# Interface swaps in a nanobody designed against a DUF3077 domain-containing protein

The target was a DUF3077 domain-containing protein from Gammaproteobacteria.

Target sequence: MAKADDTSNPAITAQSPSTFIPLRRTSQCNQHPGCATLYLDSSAASEDLFDTARRRLESAIGTLSVLDLLDETEEPGESICRITGSLLSLLSDALSLFEAEYARRHR

Starting nanobody, numbered sequentially along the chain: QVQLQESGGGLVQAGGSLRLSCAASGSNFVINPMGWYRQAPGKQREFVAISLYLPDLYAGSVKGRFTISRDNAKNTVYLQMNSLEPEDTAVYYCNVFRSLKQYWGQGTQVTVSA

Computed backbone of the complex, before any changes:
């Protein structure tokens, strides 16, 4: 019975403290170093890690594709700062997800 | 294949309010750019508001009067339109960016009477 395979539990502890890896600070505005509120699940299927990363990239491309709309806003400077933050968050998440998938394959 | 369905348009007196809804078919759109454009008769389609991952953008002519928001559980984006003016009369189109493509709804008519 594969369910009785006890070899999975102690070795998994060495991959801890958690299968949840905190996202980079660019994805969350934490007040305390090391205190994250957003995590990725490194135990997710490789397809899910890859797809999630890809969707982050798609959103970043979509955001870039509408930058010309800034000319139609009243406060373009403030909008640029917010868009830059959005892009950094999306791209950082995508990279972290790709790195998690790569690291999982090389363990 | 994203399908968008707008609703909430209608006839309203100047100074009134309407809330447009746009339901998107398919999975999770939390991070996808979604927004609203409008087209008055004889004019080019113009930007109204777009919800990006973190910020929202508004055309100068609607800022302060219109608010875009999302209900992620329903895959729905809303446009709350307050202090409506006759110049806001148009067909309003929902838009989403997904899979490197733009998808458009069929539009909902908003008519603001003087």
């Amino acid at each position: 019975m594969a369910k009785a395979d006890d070899t999975s539990n102690p070795a998994i502890t060495a991959q801890s403290p958690s299968t949840f890896i905190p996202l980079r600070r660019t994805s969350q505005c934490n007040q305390h170093p090391g205190c994250a509120t957003l995590y990725l699940d490194s135990s997710a299927a490789s397809e899910d890690l890859f797809d999630t990363a890809r969707r982050r990239l798609e959103s970043a491309i979509g955001t870039l594709s509408v930058l010309d709309l800034l000319d139609e806003t009243e406060e373009p400077g403030e909008s640029i700062c917010r868009i830059t933050g959005s892009l950094l968050s999306l791209l950082s998440d995508a990279l972290s997800l790709f790195e998690a998938e790569y690291a999982r394959r090389h363990r | 294949q994203v399908q968008l369905q707008e609703s909430g348009g209608g006839l309203v007196q100047a100074g009134g309010s309407l809330r447009l809804s746009c339901a998107a078919s398919g999975s999770n759109f939390v991070i996808n750019p979604m927004g609203w454009y409008r087209q008055a008769p004889g004019k080019q389609r113009e930007f109204v508001a777009i919800s990006l991952y973190l910020p929202d953008l508004y055309a100068g002519s609607v800022k302060g009067r219109f608010t875009i928001s999302r209900d992620n559980a329903k895959n729905t984006v809303y446009l709350q339109m307050n202090s409506l003016e006759p110049e806001d009369t148009a067909v309003y189109y929902c838009n989403v960016f997904r899979s490197l493509k733009q998808y458009w709804g069929q539009g909902t008519q908003v008519t603001v009477s003087a």

All structures and effects on binding were computed, and none was measured.

## CDR1 and the CDR2 contact patch

Trial 1 applied I31E+L57Y+Y58K to the starting design, the initial baseline. Binder Ile31 lay against target Arg55, Arg56 and Ser59, binder Leu57 against target Leu70 and Ile83, and binder Tyr58 grazed target Glu72 and Thr73. In our computational screen, the combination was predicted to weaken binding. No reliable pose emerged, so the loss could not be traced to any one swap.

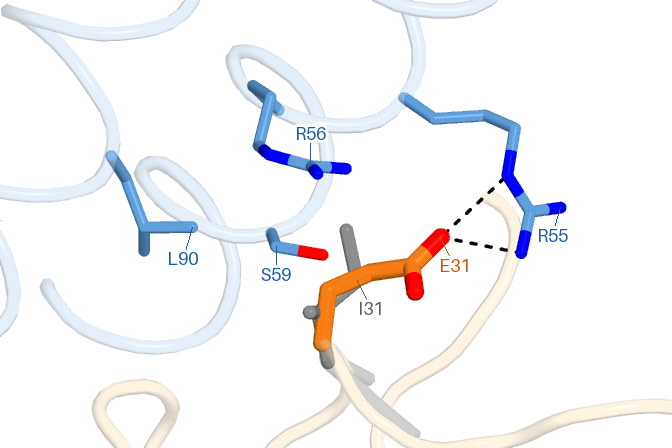
I31E near target Arg55, Arg56, Ser59 and Leu90, with the old side chain gray, the new one orange and target residues blue. These views use one predicted model apiece and draw its polar contacts as dashes; the text counts only contacts that most of the models share.

Trial 2 tested I50M+L52I+L57Y. Binder Ile50 touched target Val66, binder Leu52 met target Thr63 and Ile83, and binder Leu57 met target Leu70 and Ile83. Against the target, these swaps made for a far worse predicted binder. The variant could not be placed with confidence. All three positions stayed largely hydrophobic, suggesting that shape also mattered on this patch.

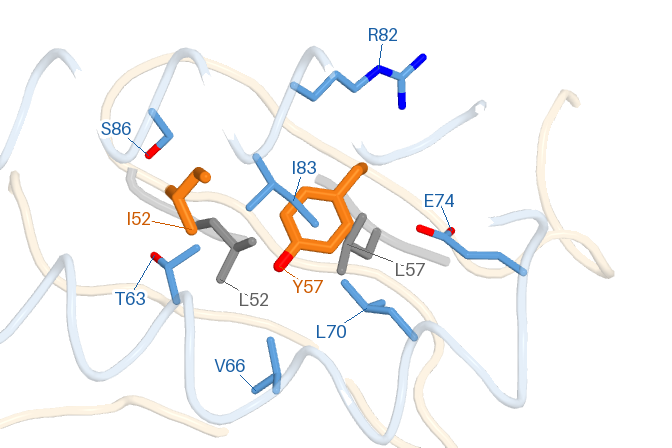
L57Y and L52I with target residues including Thr63, Val66, Leu70 and Ile83.

Trial 3 made the single swap L54H, at a leucine resting on target Ser86. The modelled interaction between the target and this variant suffered. The histidine only brushed target Arg82, Ile83 and Ser86. Despite new contacts elsewhere, target Glu72 lost its packing with binder Phe47 and its backbone hydrogen bond with binder Gly60. The flat, more polar ring probably seated less well than leucine.

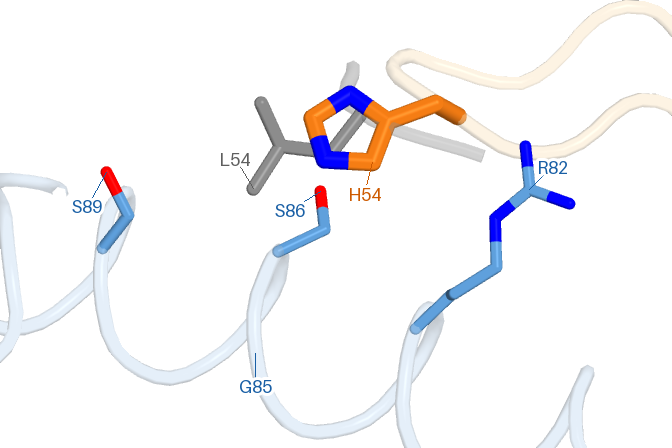
L54H beside target Arg82, Gly85, Ser86 and Ser89.

Trial 4 combined S27D+L57Q+A59Y. Binder Ser27 and Ala59 lightly touched target Arg55 and Glu72, respectively, while binder Leu57 covered target Leu70 and Ile83. The predicted outcome for engagement of the target was a loss. Binder Asp27 formed a salt bridge with target Arg55, but the glutamine and tyrosine made only glancing contacts, and the backbone bond to target Glu72 disappeared. Losing the leucine's hydrophobic packing may have outweighed the new charge pair.

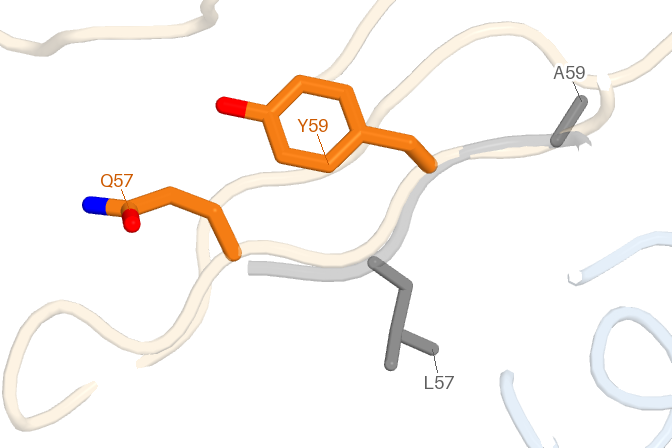
L57Q and A59Y, with the old binder laid onto the new pose.

## Binder position 53 and the CDR1 loop

Trial 5 introduced S27Q+Y53S+A59S. Binder Tyr53 rested on target Leu90, while the other two positions skimmed target Arg55 and Glu72. This binder was expected to bind much less avidly than the baseline. It had no dependable pose. Removal of the large aromatic ring was a plausible cause, although this trial did not isolate it.

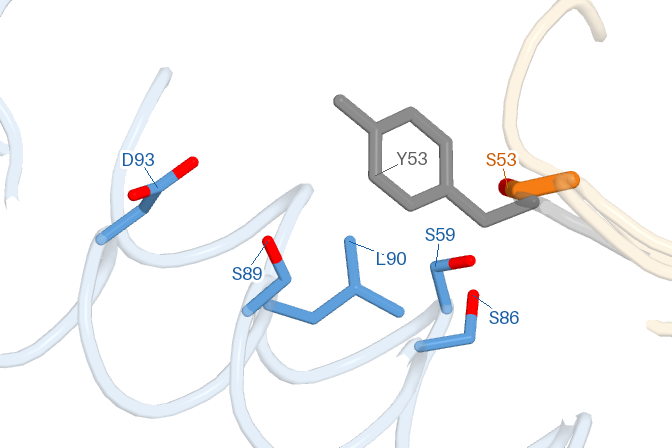
Y53S with target Ser59, Ser86, Ser89, Leu90 and Asp93.

Trial 6 tested Y53L alone, replacing the same tyrosine against target Leu90. In our computational screen, Y53L was predicted to weaken binding severely. The binder's position was again unresolved. Hydrophobicity alone was apparently insufficient here, and the reach or flat face of tyrosine may have mattered.

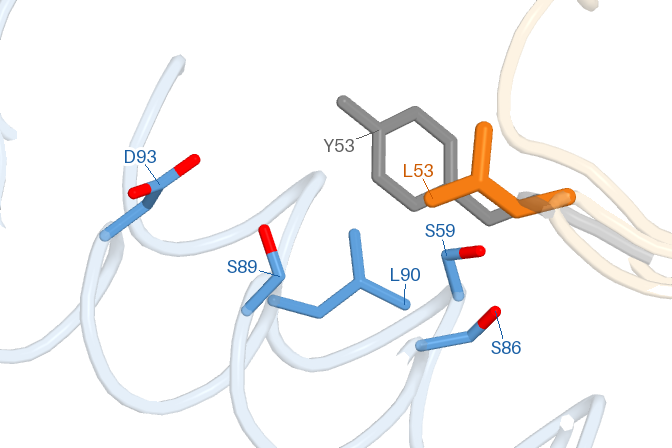
Y53L with target Ser59, Ser86, Ser89, Leu90 and Asp93.

Trial 7 made N28D+L52W+Y53H. Binder Asn28 grazed target Arg55, binder Leu52 contacted target Thr63 and Ile83, and binder Tyr53 contacted target Leu90. The swaps made for a worse predicted binder. The tryptophan added target Val66, the histidine traded Leu90 for hydrogen bonds to target Thr63 and Ser86, and the aspartate found no stable partner. Binder Ile31 lost target Arg56 and its backbone bond to Ser59, and binder Leu57 lost target Ile83. The new rings may have gained their contacts by displacing others.

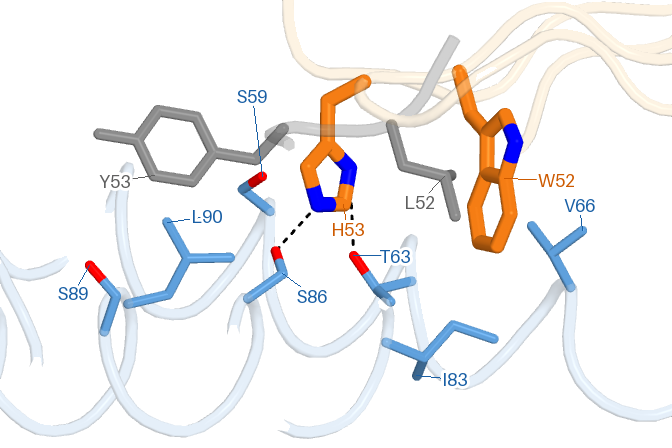
Y53H and L52W with target residues including Thr63, Val66, Ile83 and Ser86.

Trial 8 tested V30S, at a CDR1 valine that had no persistent contact with the target. The modelled interaction benefited, and V30S was carried forward in the new baseline. The serine made no lasting contact either, so direct contacts did not explain the gain. A small polar residue may have suited the loop's shape or exposure to water better.

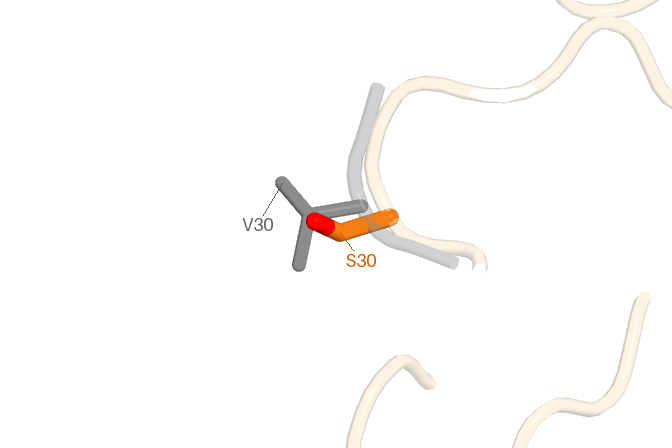
V30S, with no target residue close enough to be drawn.

## The CDR2 and CDR3 contacts

Trial 9 applied L52F+Y53R+S99T. In the new baseline, binder Leu52 met target Thr63 and Ile83, and binder Ser99 brushed target Glu58. Binder Tyr53 lay on target Leu90 and made a backbone hydrogen bond to target Ser86. The predicted outcome for engagement was a large loss. No trustworthy pose was found. Extra bulk at binder position 52 or a charge beside target Leu90 could each have contributed.

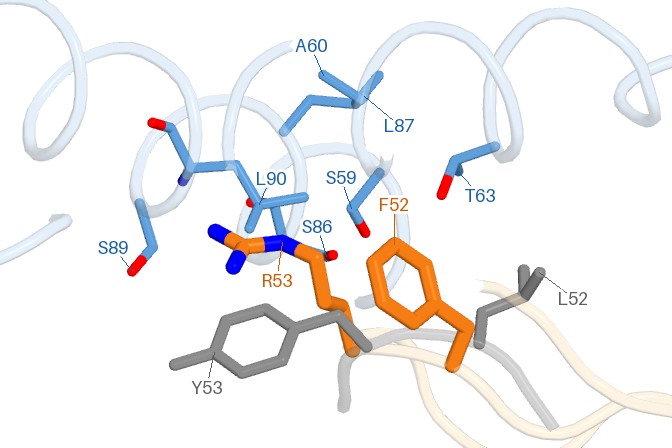
L52F and Y53R laid onto the earlier design's pose, near target Thr63, Ser86, Leu87 and Leu90.

Trial 10 tested L52F+L57H+S99D. The two binder leucines shared target Ile83 and also reached Thr63 and Leu70, while the serine grazed target Glu58. The variant was expected to bind far less avidly than the baseline. Its placement was uncertain. Possible causes included rigid rings on a patch fitted by leucines, and repulsion between the aspartate and target Glu58.

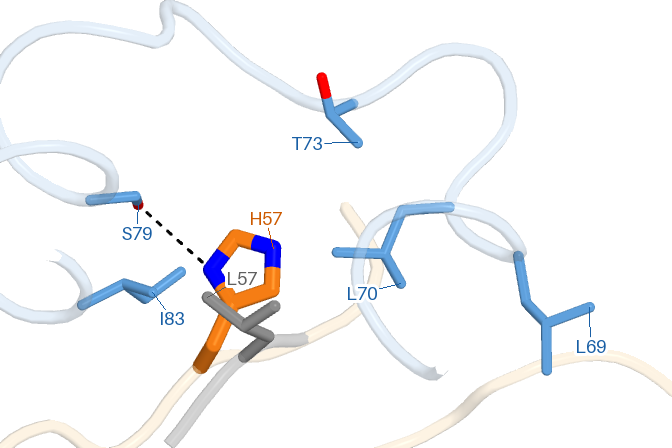
L57H with target Leu69, Leu70, Thr73, Ser79 and Ile83.

Trial 11 combined Y53T+P55Q+A59H. Binder Tyr53 engaged target Ser86 and Leu90, binder Pro55 sat against target Arg82 and Ile83, and binder Ala59 skimmed target Glu72. In our computational screen, the set was predicted to weaken binding. The threonine hydrogen-bonded to target Ser59, the glutamine retained only target Arg82, and the histidine settled against target Glu72. These polar contacts apparently did not repay the loss of packing on target Leu90 and Ile83.

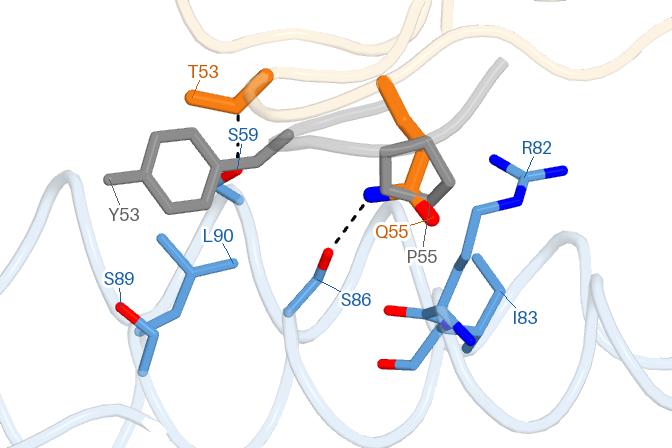
P55Q and Y53T with target residues including Ser59, Arg82, Ile83 and Leu90.

Trial 12 introduced Y58I+F97L+S99H. Binder Phe97 covered target Glu58, Ile61 and Gly62. Binder Tyr58 lightly touched target Glu72 and Thr73, as binder Ser99 did target Glu58. Against the target, the swaps made for a much worse predicted binder. The leucine kept only target Gly62, the isoleucine had no stable contact, and the histidine made a backbone hydrogen bond to target Glu58. Binder Phe47 also shifted from target Leu69 and Glu72 to Leu70. Glycine leaves a shallow spot on a helix that a phenyl ring may cover better than leucine, but that swap was not isolated.

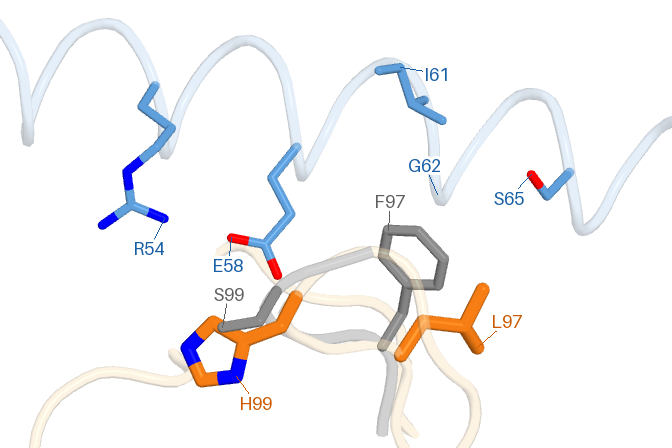
F97L and S99H with target Arg54, Glu58, Ile61, Gly62 and Ser65.

Trial 13 made Y53F+P55S+R98K. The tyrosine contacted target Ser86 and Leu90, the proline contacted target Arg82 and Ile83, and binder Arg98 lay near the like charge of target Arg55. The modelled interaction suffered greatly. The phenylalanine preserved the tyrosine's contacts, and the lysine formed a salt bridge with target Glu58. However, the serine only grazed the proline's partners, binder Leu54 left target Ser86, and binder Phe47 shifted as in trial 12. Reduced nonpolar packing at binder position 55 was a likely contributor.

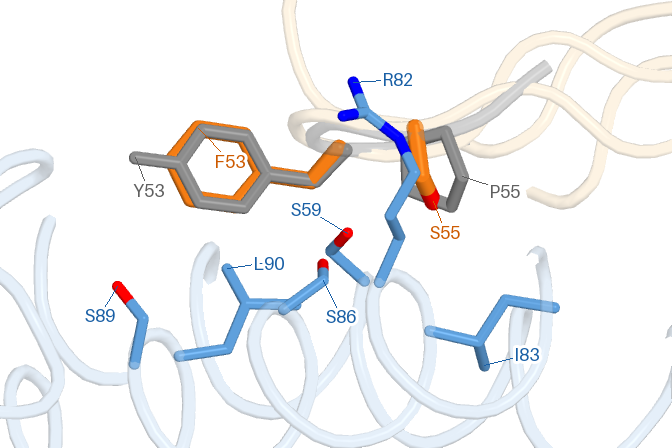
Y53F and P55S with target residues including Arg82, Ile83, Ser86 and Leu90.

## The interface rim and the helix-facing core

Trial 14 tested N28D alone, at the asparagine that brushed target Arg55. The predicted outcome for engagement was essentially no change, and the swap was not kept. The aspartate likewise only brushed Arg55, while binder Lys63 gained contact with target Glu74. An opposite charge nearby seemed to add little without a salt bridge.

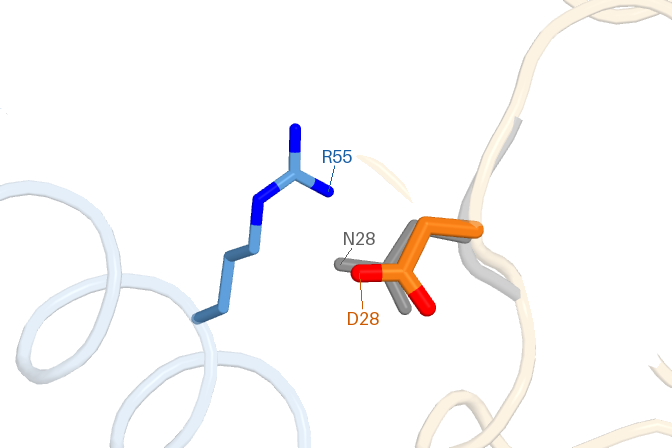
N28D beside target Arg55.

Trial 15 made L57P, at the leucine lying on target Leu70 and Ile83. This binder was expected to bind much less avidly than the baseline. No reliable complex was obtained. Proline has less reach than leucine and restricts the backbone, so it may have both removed packing and distorted CDR2.

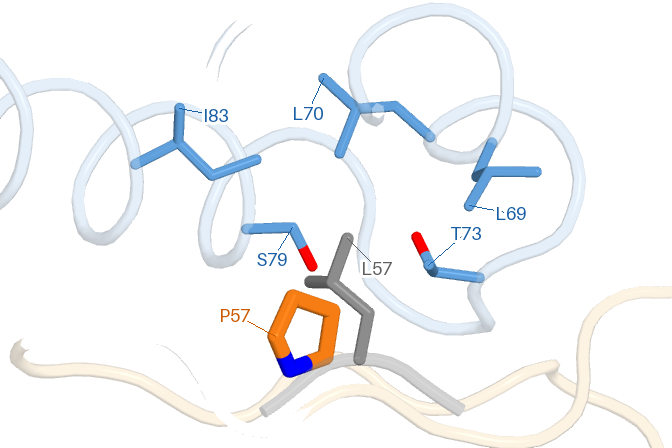
L57P with target Leu69, Leu70, Thr73, Ser79 and Ile83.

Trial 16 combined Y53F+Y58T+F97Y. Binder Tyr53 engaged target Ser86 and Leu90, binder Tyr58 grazed target Glu72 and Thr73, and binder Phe97 covered target Glu58, Ile61 and Gly62. In our computational screen, the combination was predicted to weaken binding sharply. The pose was unresolved. Because Y53F had preserved its contacts in trial 13, the lost ring at binder position 58 or the added hydroxyl at 97 seemed likelier causes.

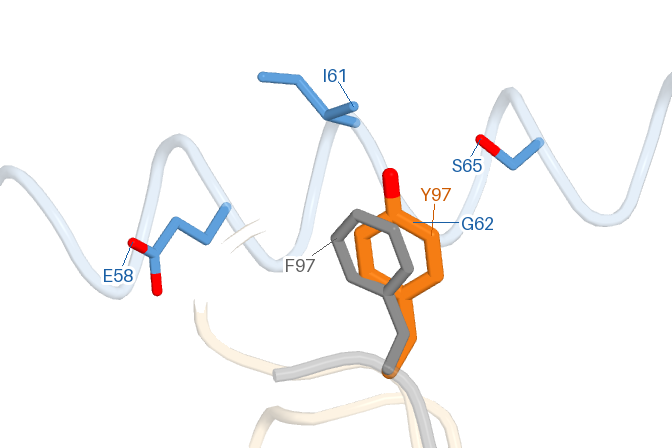
F97Y with target Glu58, Ile61, Gly62 and Ser65.

Trial 17 tested P33H, at a CDR1 proline seated on target Gly62. The swap made for a far worse predicted binder. The variant could not be positioned reliably. Packing against glycine brings a side chain close to the helix backbone, which probably left too little room for histidine, and the proline may also have shaped the loop.

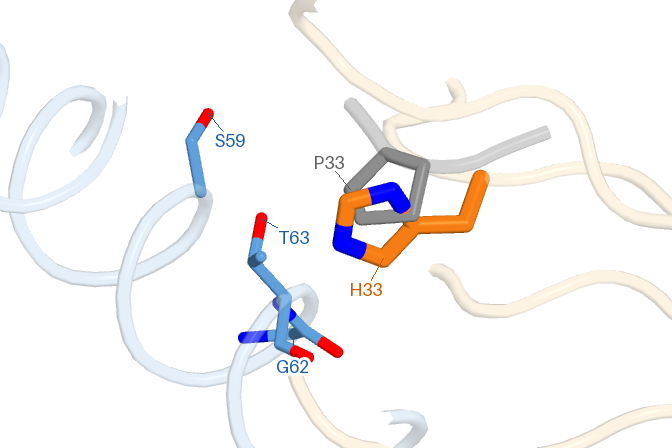
P33H with target Ser59, Gly62 and Thr63.

Trial 18 made Y58V, at the tyrosine that skimmed target Glu72 and Thr73. The modelled interaction with this variant suffered heavily. The valine grazed target Glu74, binder Phe47 moved from target Leu69 and Glu72 to Leu70, and binder Leu52 lost target Ile83. The same shifts had accompanied Y58I in trial 12, suggesting that the tyrosine supported the binding surface despite making little contact itself.

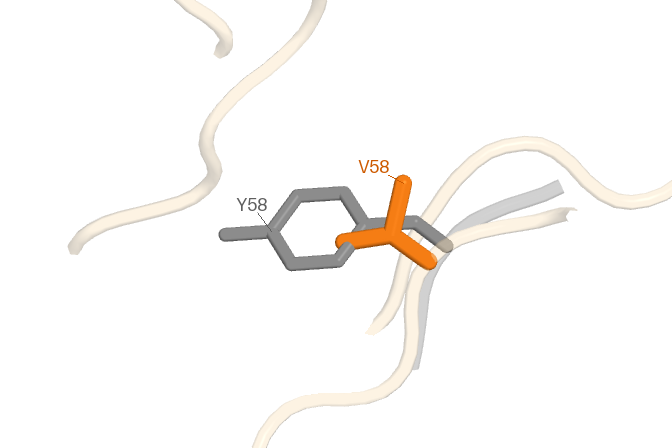
Y58V, with no target residue close enough to be drawn.

Trial 19 combined N28D+I31L+P55V. Binder Asn28 brushed target Arg55, binder Ile31 lay against target Arg55, Arg56 and Ser59, and binder Pro55 met target Arg82 and Ile83. The predicted outcome for engagement was an improvement, and all three swaps were kept. The aspartate formed a salt bridge with target Arg55, which was no longer close to binder Arg98. The leucine retained both target arginines and the backbone bond to Ser59, and the valine retained the proline's partners, although binder Leu54 left target Ser86. Better charge pairing with largely preserved packing may explain the gain, but N28D alone had been neutral, and no single swap could be credited.

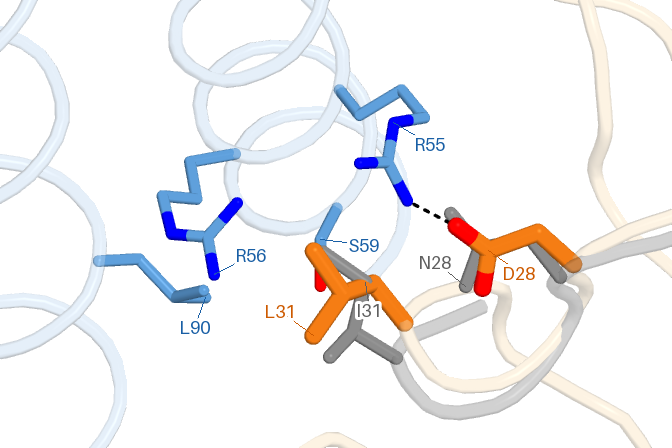
I31L and N28D with target Arg55, Arg56, Ser59 and Leu90.

## The whole interface

The best design carried N28D+V30S+I31L+P55V. It was predicted to bind far better than the starting nanobody, with moderate confidence in the modelled interface.

Final sequence: QVQLQESGGGLVQAGGSLRLSCAASGSDFSLNPMGWYRQAPGKQREFVAISLYLVDLYAGSVKGRFTISRDNAKNTVYLQMNSLEPEDTAVYYCNVFRSLKQYWGQGTQVTVSA

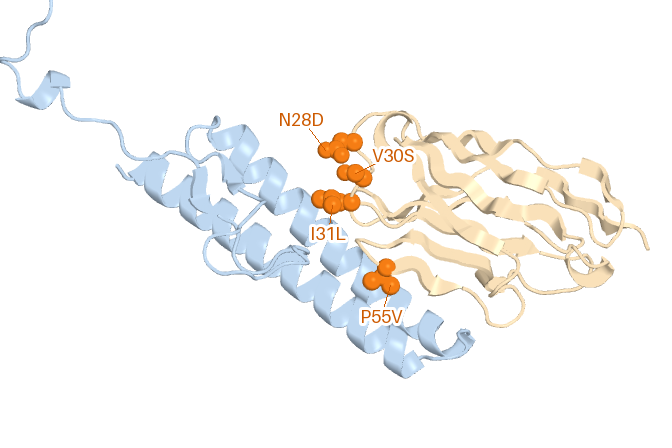
The final complex, with the target pale blue, the binder pale orange and side chains that differ from the start as orange spheres.

The predictions favored a closely fitted, nonpolar surface against the target's helices. Binder Ile50, Leu52 and Leu57 supplied aliphatic side chains to the patch of target Thr63, Val66, Leu69, Leu70 and Ile83. Binder position 55 suited a compact nonpolar residue, valine or proline, and position 31 suited leucine or isoleucine. Binder Pro33 and Phe97 covered target Gly62, binder Tyr53 laid its ring on target Leu90, and binder Phe47 and Gly60 held target Glu72. At the binder's rim, the predictions favored tyrosine at 58, serine at 30 and, alongside the swaps at 31 and 55, an aspartate at 28 facing target Arg55.

The predictions disfavored histidine at binder positions 33 and 54, proline at 57, and loss of the aromatic ring at 53 or 58. Combined swaps argued less firmly against bulky rings at 52 and polar residues at 55 or 57. Overall, they favored adding salt bridges or hydrogen bonds only where the hydrophobic packing stayed largely intact.